Client: The surface in question spans helices, a strand and loops of a 4'-phosphopantetheinyl transferase domain-containing protein from Agaricomycetes. The binder is a 70-residue minibinder.

Target: MGVLGIGIDLLHIPRFRAVLARRGPTKMVQRILTAKERDEYLTLREDAHRLRFLGVRWAVKEAAYKALYPSFRLTWKDLSFTREGASPKPILNLESPTPGNPHLKMHASVSHDGEYIIAQVLAEHLP

Starting binder: RSRLERLLEEDPFAGREVIEDLAYRVALDGDGDIDPADAEAIDRLFDRFLDTPPVEPPDEDDDIIDFLDR

Predicted starting complex, target first:
């Protein structure tokens, strides 16, 4: 009850860029982003903004996986990190097949500096 | 099954970290130190790791995984 776990992921942007180049950015977008996230991704026009968008979602979803393992074994598309309503920052949500689990709450924070993105996720079980 | 595939099944937390580390090493291998067949195998495992769960997975991907076990 309470905290299920905490996860952190540190992403080195040049290394992430190399993986994207090798695997293909389009394939990576299709594989790791939900439909809502992909819609937002496609509004971005500059490669640098697209790279950061992907890197943030990668890092957040890795941190979430670490926070919830082994209780939940999530995949990339089980999670969405999107703006909701008029919110000025994205919120981490659990998608189908377990949408809106009323007993699971995730809190995400992301920072970036220079060539690094850091993401932290706190997962808690609510009564 | 390859050792890595067994790790992913038996300890997905550790297996996930190993696959990601290998994918980064392959992507950064400018000197070509990694055998191309190993690099391709790592690429396919990484792609499969990213695709989950597919509604109807292609048999060809499973055949490649079985080949790595042998």
């Amino acid at each position: 009850m309470g905290v299920l776990g905490i996860g952190i992921d540190l992403l080195h942007i040049p290394r992430f860029r190399a993986v994207l180049a090798r695997r293909g950015p389009t394939k990576m977008v299709q594989r790791i982003l939900t439909a809502k996230e992909r819609d937002e991704y496609l509004t971005l026009r500059e490669d640098a903004h697209r790279l950061r968008f992907l890197g943030v979602r990668w890092a957040v979803k890795e941190a979430a996986y670490k926070a919830l393992y082994p209780s939940f074994r999530l995949t990339w598309k089980d999670l969405s990190f999107t703006r909701e309503g008029a919110s000025p920052k994205p919120i981490l949500n659990l998608e189908s097949p377990t949408p809106g689990n009323p007993h699971l709450k995730m809190h995400a924070s992301v920072s970036h500096d220079g060539e690094y993105i850091i993401a932290q996720v706190l997962a808690e079980h609510l009564p | 099954r390859s050792r890595l595939e067994r790790l992913l099944e038996e300890d997905p937390f550790a297996g996930r970290e190993v696959i990601e580390d290998l994918a980064y090493r392959v992507a950064l291998d400018g000197d070509g130190d990694i055998d191309p067949a190993d690099a391709e195998a790592i690429d396919r495992l990484f792609d499969r790791f990213l695709d989950t769960p597919p509604v109807e997975p292609p048999d060809e991907d499973d055949d490649i995984i079985d080949f790595l076990d042998r």

Consultant: Every structure and outcome here is a computed prediction, untested by experiment. Each design is compared with the baseline, the best binder so far.

Client: What do the binder swaps F46→R, in helix 3, and T52→I, in a loop, do?

Consultant: The starting binder has no reliable placement, so its contacts are unknown. The predicted effect is negative. Placement stays uncertain, leaving no structural explanation.

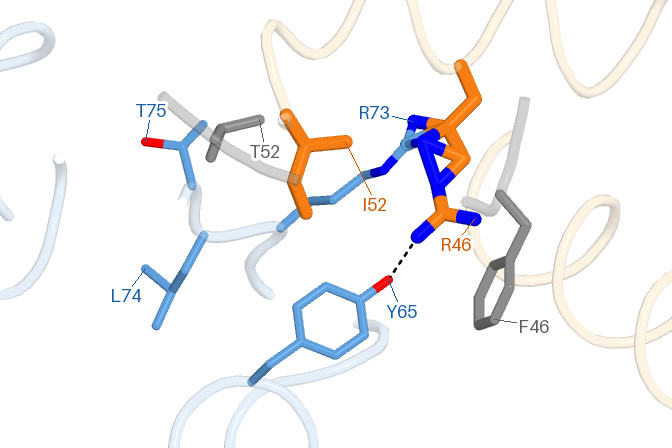
F46→R and T52→I with target Y65, R73, L74 and T75; old side chains are gray, new ones orange and target residues blue. Here and below, any dashes link polar atoms that lie close in one sampled model; the discussion ignores those that don't recur across predictions.

Client: And A27→V, in helix 2, with F46→N?

Consultant: Again the predicted effect is negative, with no trustworthy contacts before or after.

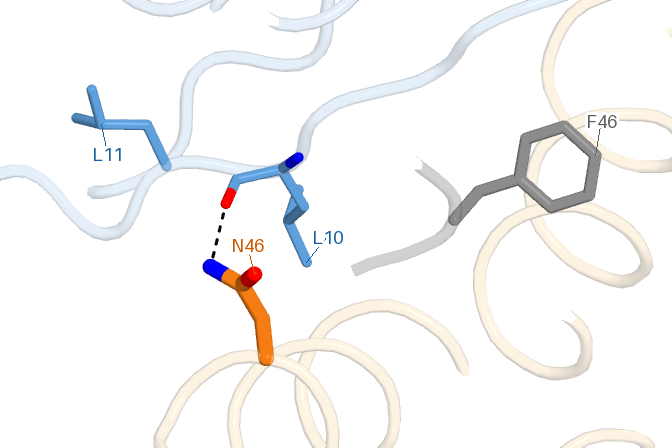
F46→N with target L10 and L11.

Client: R16→Q and L28→Y, both in helix 2?

Consultant: Their predicted effect is neutral. The binder remains unsettled, and the baseline stands.

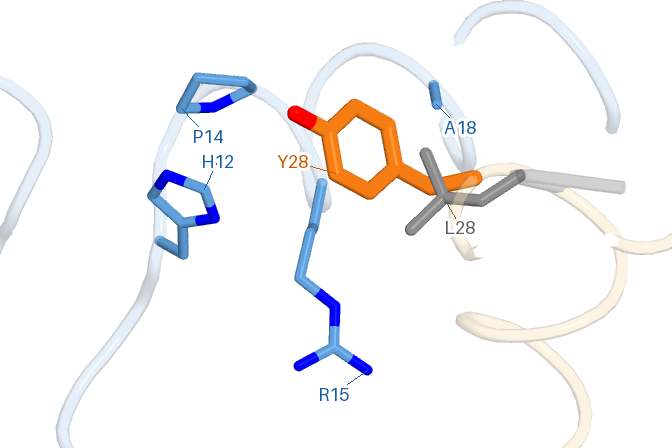
L28→Y with target H12, P14, R15 and A18.

Client: What about A27→D with the loop swap P53→V?

Consultant: That pair has a negative predicted effect, and no dependable interface shows why.

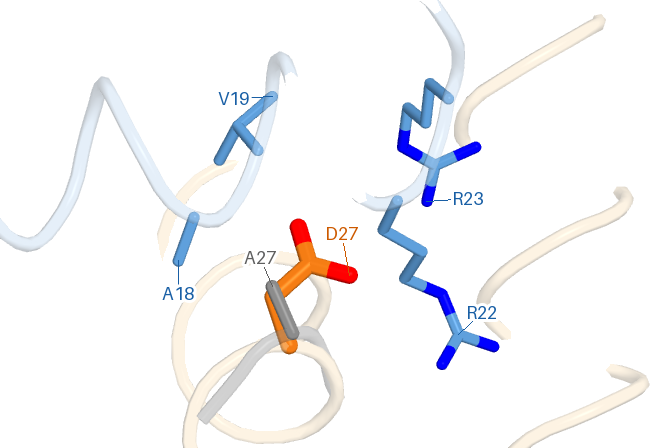
A27→D with target A18, V19, R22 and R23.

Client: Suppose helix 2 loses two acids, through E17→A and E20→R.

Consultant: The predicted effect is neutral. This change of charge does not settle the binder, and neither swap is kept.

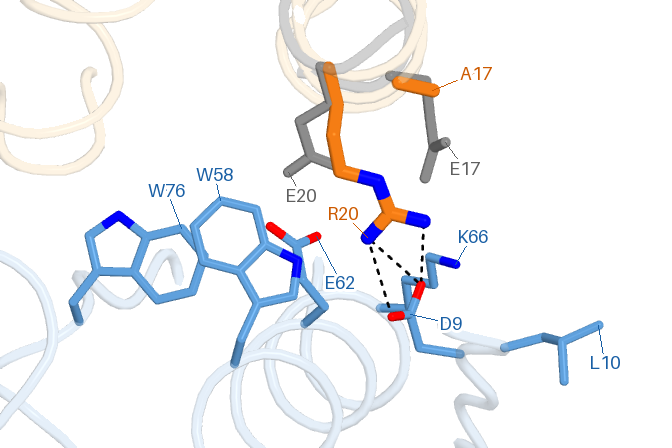
E20→R and E17→A with target D9, W58, E62 and K66.

Client: R16→F, with L50→A in helix 3?

Consultant: The effect is predicted to be negative, for reasons the uncertain placement hides. The starting sequence is still the baseline.

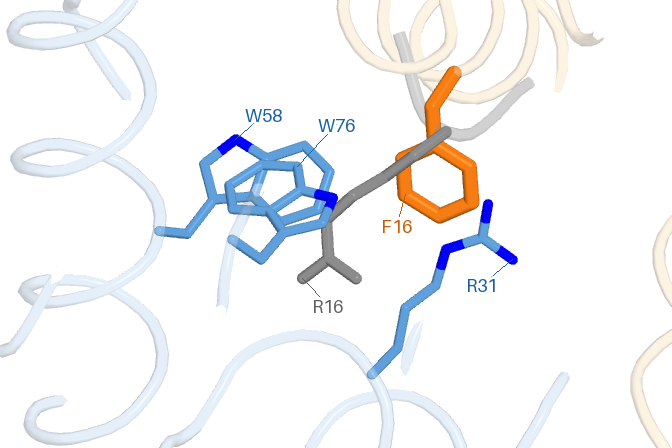
R16→F with target R31, W58 and W76.

Client: How about E20→I, with D43→W in helix 3?

Consultant: Neither acid has known contacts. The predicted effect is positive, and this becomes the baseline. The binder now takes a definite position, with I20 against target W58 and W43 against target V19, R22 and R23. Hydrophobic side chains probably suit these patches, since even arginine offers a hydrocarbon stalk for a ring to cover. Neither swap can take sole credit.

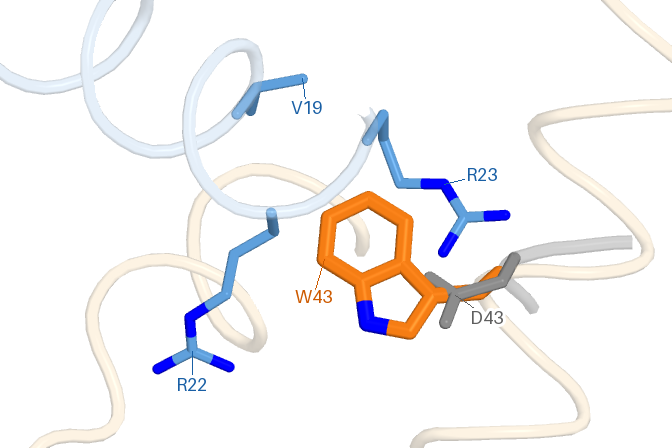
D43→W with target V19, R22 and R23.

Client: From there, F46→T and the loop swap P58→G?

Consultant: Binder F46 nestles among target V19, R23, M28 and W58, while P58 grazes target R73. The predicted effect is negative. Placement becomes uncertain, plausibly because threonine cannot fill the ring's hydrophobic space.

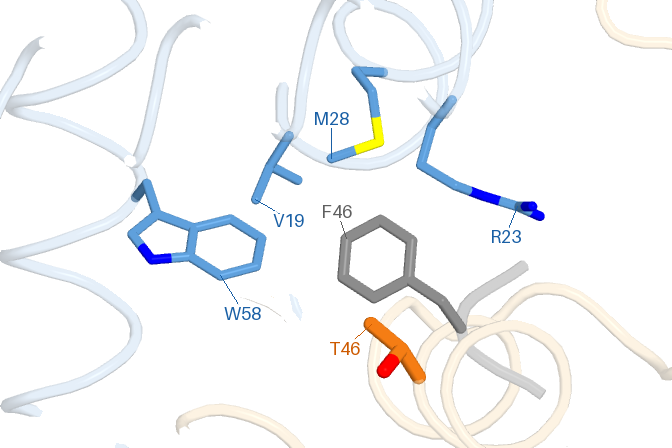
F46→T with target V19, R23, M28 and W58.

Client: P12→I, in helix 2, with L50→F?

Consultant: P12 rests on target Y69, and L50 on target M28, R31, W58 and W76. Here the predicted effect is negative, and the binder loses its clear position. Phenylalanine may crowd the leucine's site, or proline may help shape its helix.

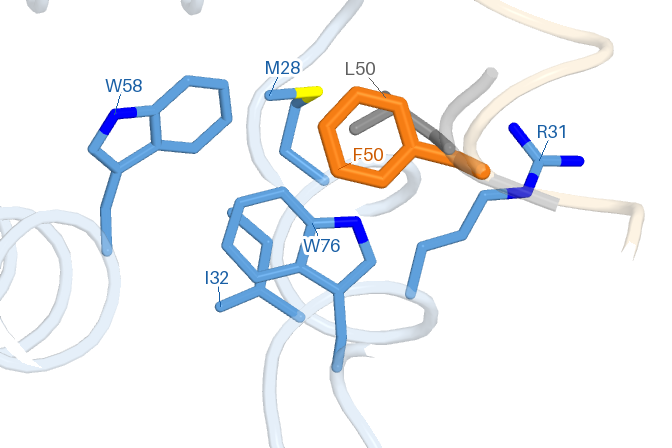
L50→F with target M28, R31, I32, W58 and W76.

Client: P58→S, with F67→M in helix 4?

Consultant: P58 brushes target R73, and F67 lies against target H125. The predicted effect is neutral, so the baseline stays. Neither replacement holds a contact, the binder shifts, and its F49 meets target W58. The old contacts appear dispensable.

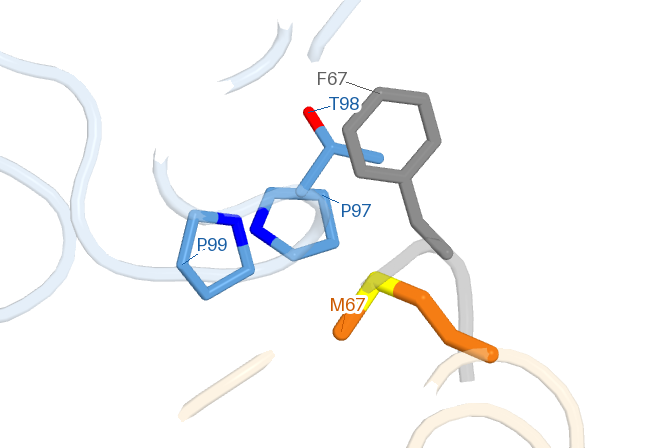
F67→M with target P97, T98 and P99.

Client: What of I20→R, V55→G in a loop, and D69→N in helix 4?

Consultant: Only I20 has a steady partner, target W58. Together their predicted effect is neutral, and none is kept. R20 retains that packing, forms a salt bridge with target D9 and hydrogen-bonds to the backbone of target L10; G55 skims target Y65. Losses elsewhere, including packing on target W76, may offset the gains.

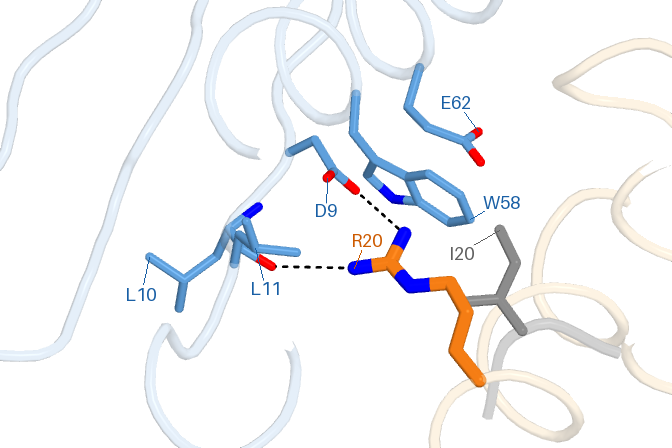
I20→R with target D9, L10, W58 and E62.

Client: And the loop pair P54→M and V55→G?

Consultant: P54 only just reaches target Y65, and V55 has no lasting contact. The predicted effect is positive, and both join the baseline. M54 packs against target Y65, L74 and W76, with a backbone-to-backbone hydrogen bond to L74, while G55 lightly meets target Y65 and R73. Unlike proline, methionine offers a backbone NH and a long side chain, and glycine's flexibility may help it settle.

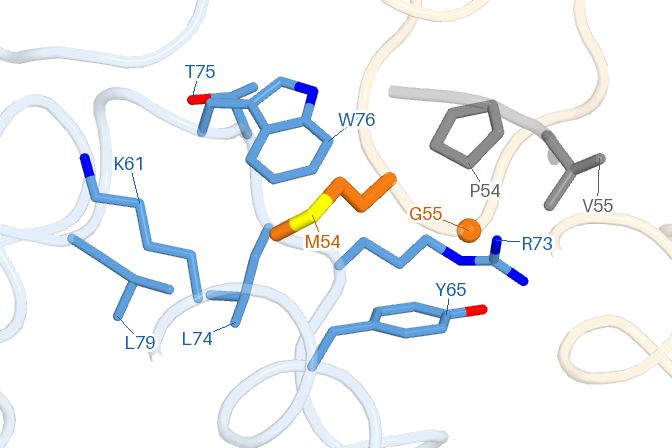
P54→M and V55→G with target Y65, R73, L74 and W76.

Client: F13→W and A27→L, in helix 2?

Consultant: F13 sits against target Y65, K66 and Y69, and A27 against target A18 and V19. The predicted effect is strongly negative. No reliable placement survives, suggesting that at least one site cannot take extra bulk.

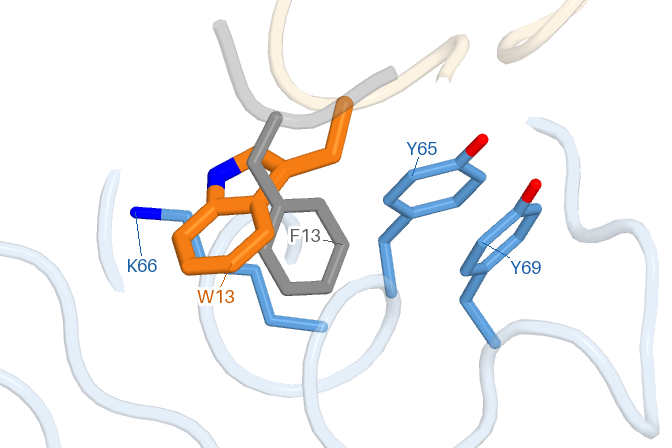
F13→W with target Y65, K66 and Y69.

Client: L28→F, with D47→S in helix 3?

Consultant: L28 touches target R15 and A18, while D47 forms salt bridges with target R23 and K27. This design has a large negative predicted effect, and its position is unresolved. Serine gives up the complementary charge, and phenylalanine may fit poorly; either could be responsible.

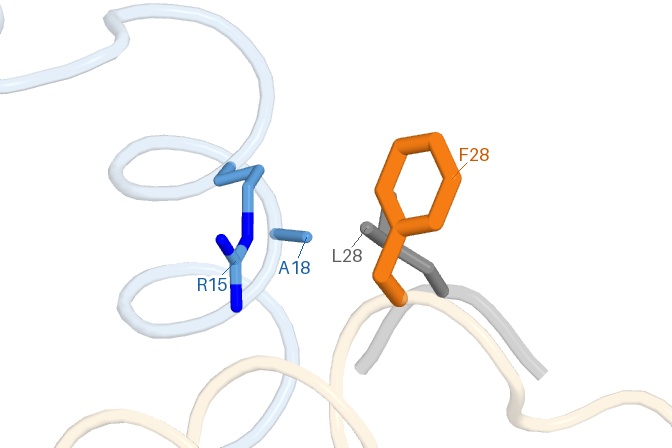
L28→F with target R15 and A18.

Client: What about I20→R with the loop swaps G30→E and E60→Q?

Consultant: I20 leans on target W58; the others lack steady partners. The predicted effect is positive, and all three are carried forward. R20 still covers target W58 and now pairs with both target D9 and E62, while binder E30 and Q60 make no stable contact. The double salt bridge may help, but arginine also appears here in two neutral designs, so the surrounding sequence seems to matter.

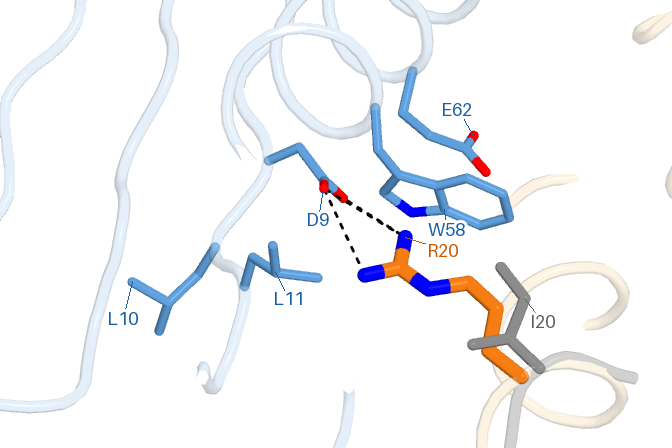
I20→R with target D9, W58 and E62.

Client: L8→M in helix 1, and D59→E in a loop?

Consultant: Neither original residue consistently touches the target. The predicted effect is positive, giving a new baseline. The replacements hold no contacts either, so the cause is unclear, though elsewhere the backbone of binder A27 gains a hydrogen bond to target R22, and binder L50 packs against target W76.

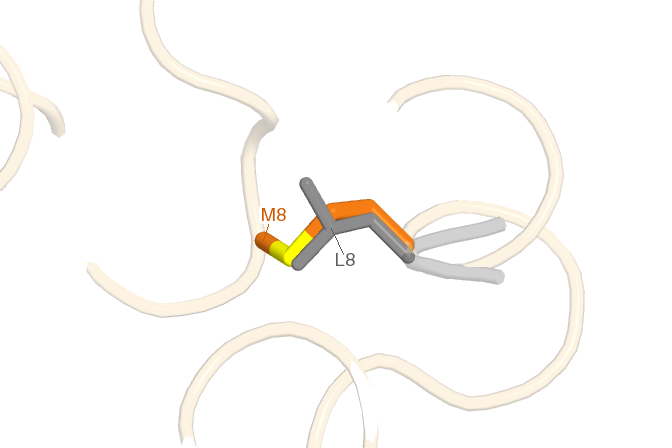
L8→M, with no target residue near enough to draw.

Client: R16→Y, E17→Q and G55→V?

Consultant: R16 forms a salt bridge with target E62 and lies on target Y65, which G55 grazes. E17 sits near the like-charged target D9. Strongly negative is the predicted effect, and placement becomes unreliable. Losing the salt bridge or the loop's flexibility may outweigh any relief from repulsion.

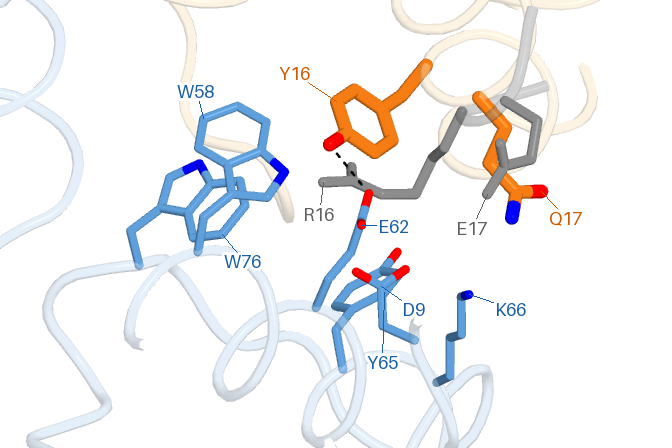
R16→Y and E17→Q with target D9, E62, Y65 and K66.

Client: F13→R and A23→L, in helix 2?

Consultant: F13 covers target Y65, K66 and Y69, while A23 brushes target V19. The predicted effect is negative by a wide margin. R13 keeps only target Y69, and L23 gains nothing. Binder R20 ends up near the like-charged target K66, and binder D47 loses a salt bridge to target R31. Lost aromatic packing is a likely contributor.

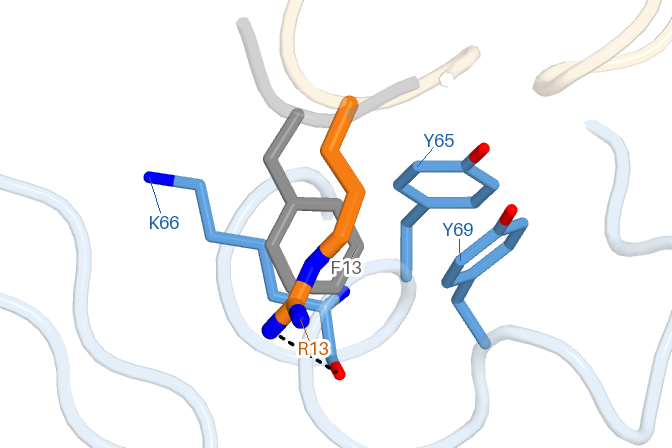
F13→R with target Y65, K66 and Y69.

Client: Which design is best overall?

Consultant: The one carrying L8→M, E20→R, G30→E, D43→W, P54→M, V55→G, D59→E and E60→Q. Against the start, the predicted effect is strongly positive, with a confidently modelled interface.

Final binder: RSRLERLMEEDPFAGREVIRDLAYRVALDEDGDIDPADAEAIWRLFDRFLDTPMGEPPEQDDDIIDFLDR

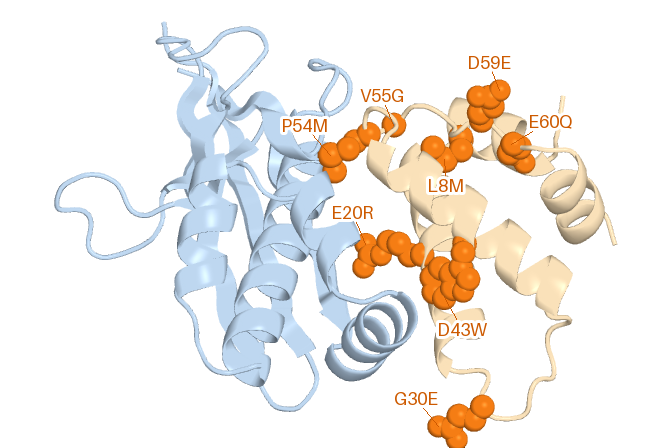
The final complex, with the target pale blue, the binder pale orange and changed side chains as orange spheres.

Client: So what does this target want from a binder?

Consultant: The predictions favor a hydrophobic core bordered by matched charges. On binder helix 3, aromatic W43, F46 and F49 and aliphatic L50 together cover target V19, M28, W58 and W76. On helix 2, P12 and F13 meet target Y69, with F13 also reaching target Y65, and small A27 fits against target A18 and V19. In the loop, flexible M54, next to glycine, adds packing and a backbone bond to target L74.

For charge, they favor arginines at binder positions 16 and 20, facing the target's acidic D9 and E62 patch, and aspartates at 47 and 51, facing its basic R23, K27 and R31 patch. Binder E56 pairs with target R73.

They disfavor designs that make binder position 46 polar, enlarge 27, resize 50, replace F13 with tryptophan or arginine, or remove the charge at 16 or 47 once those salt bridges exist. Because the swaps always come in groups, each warning is an inference.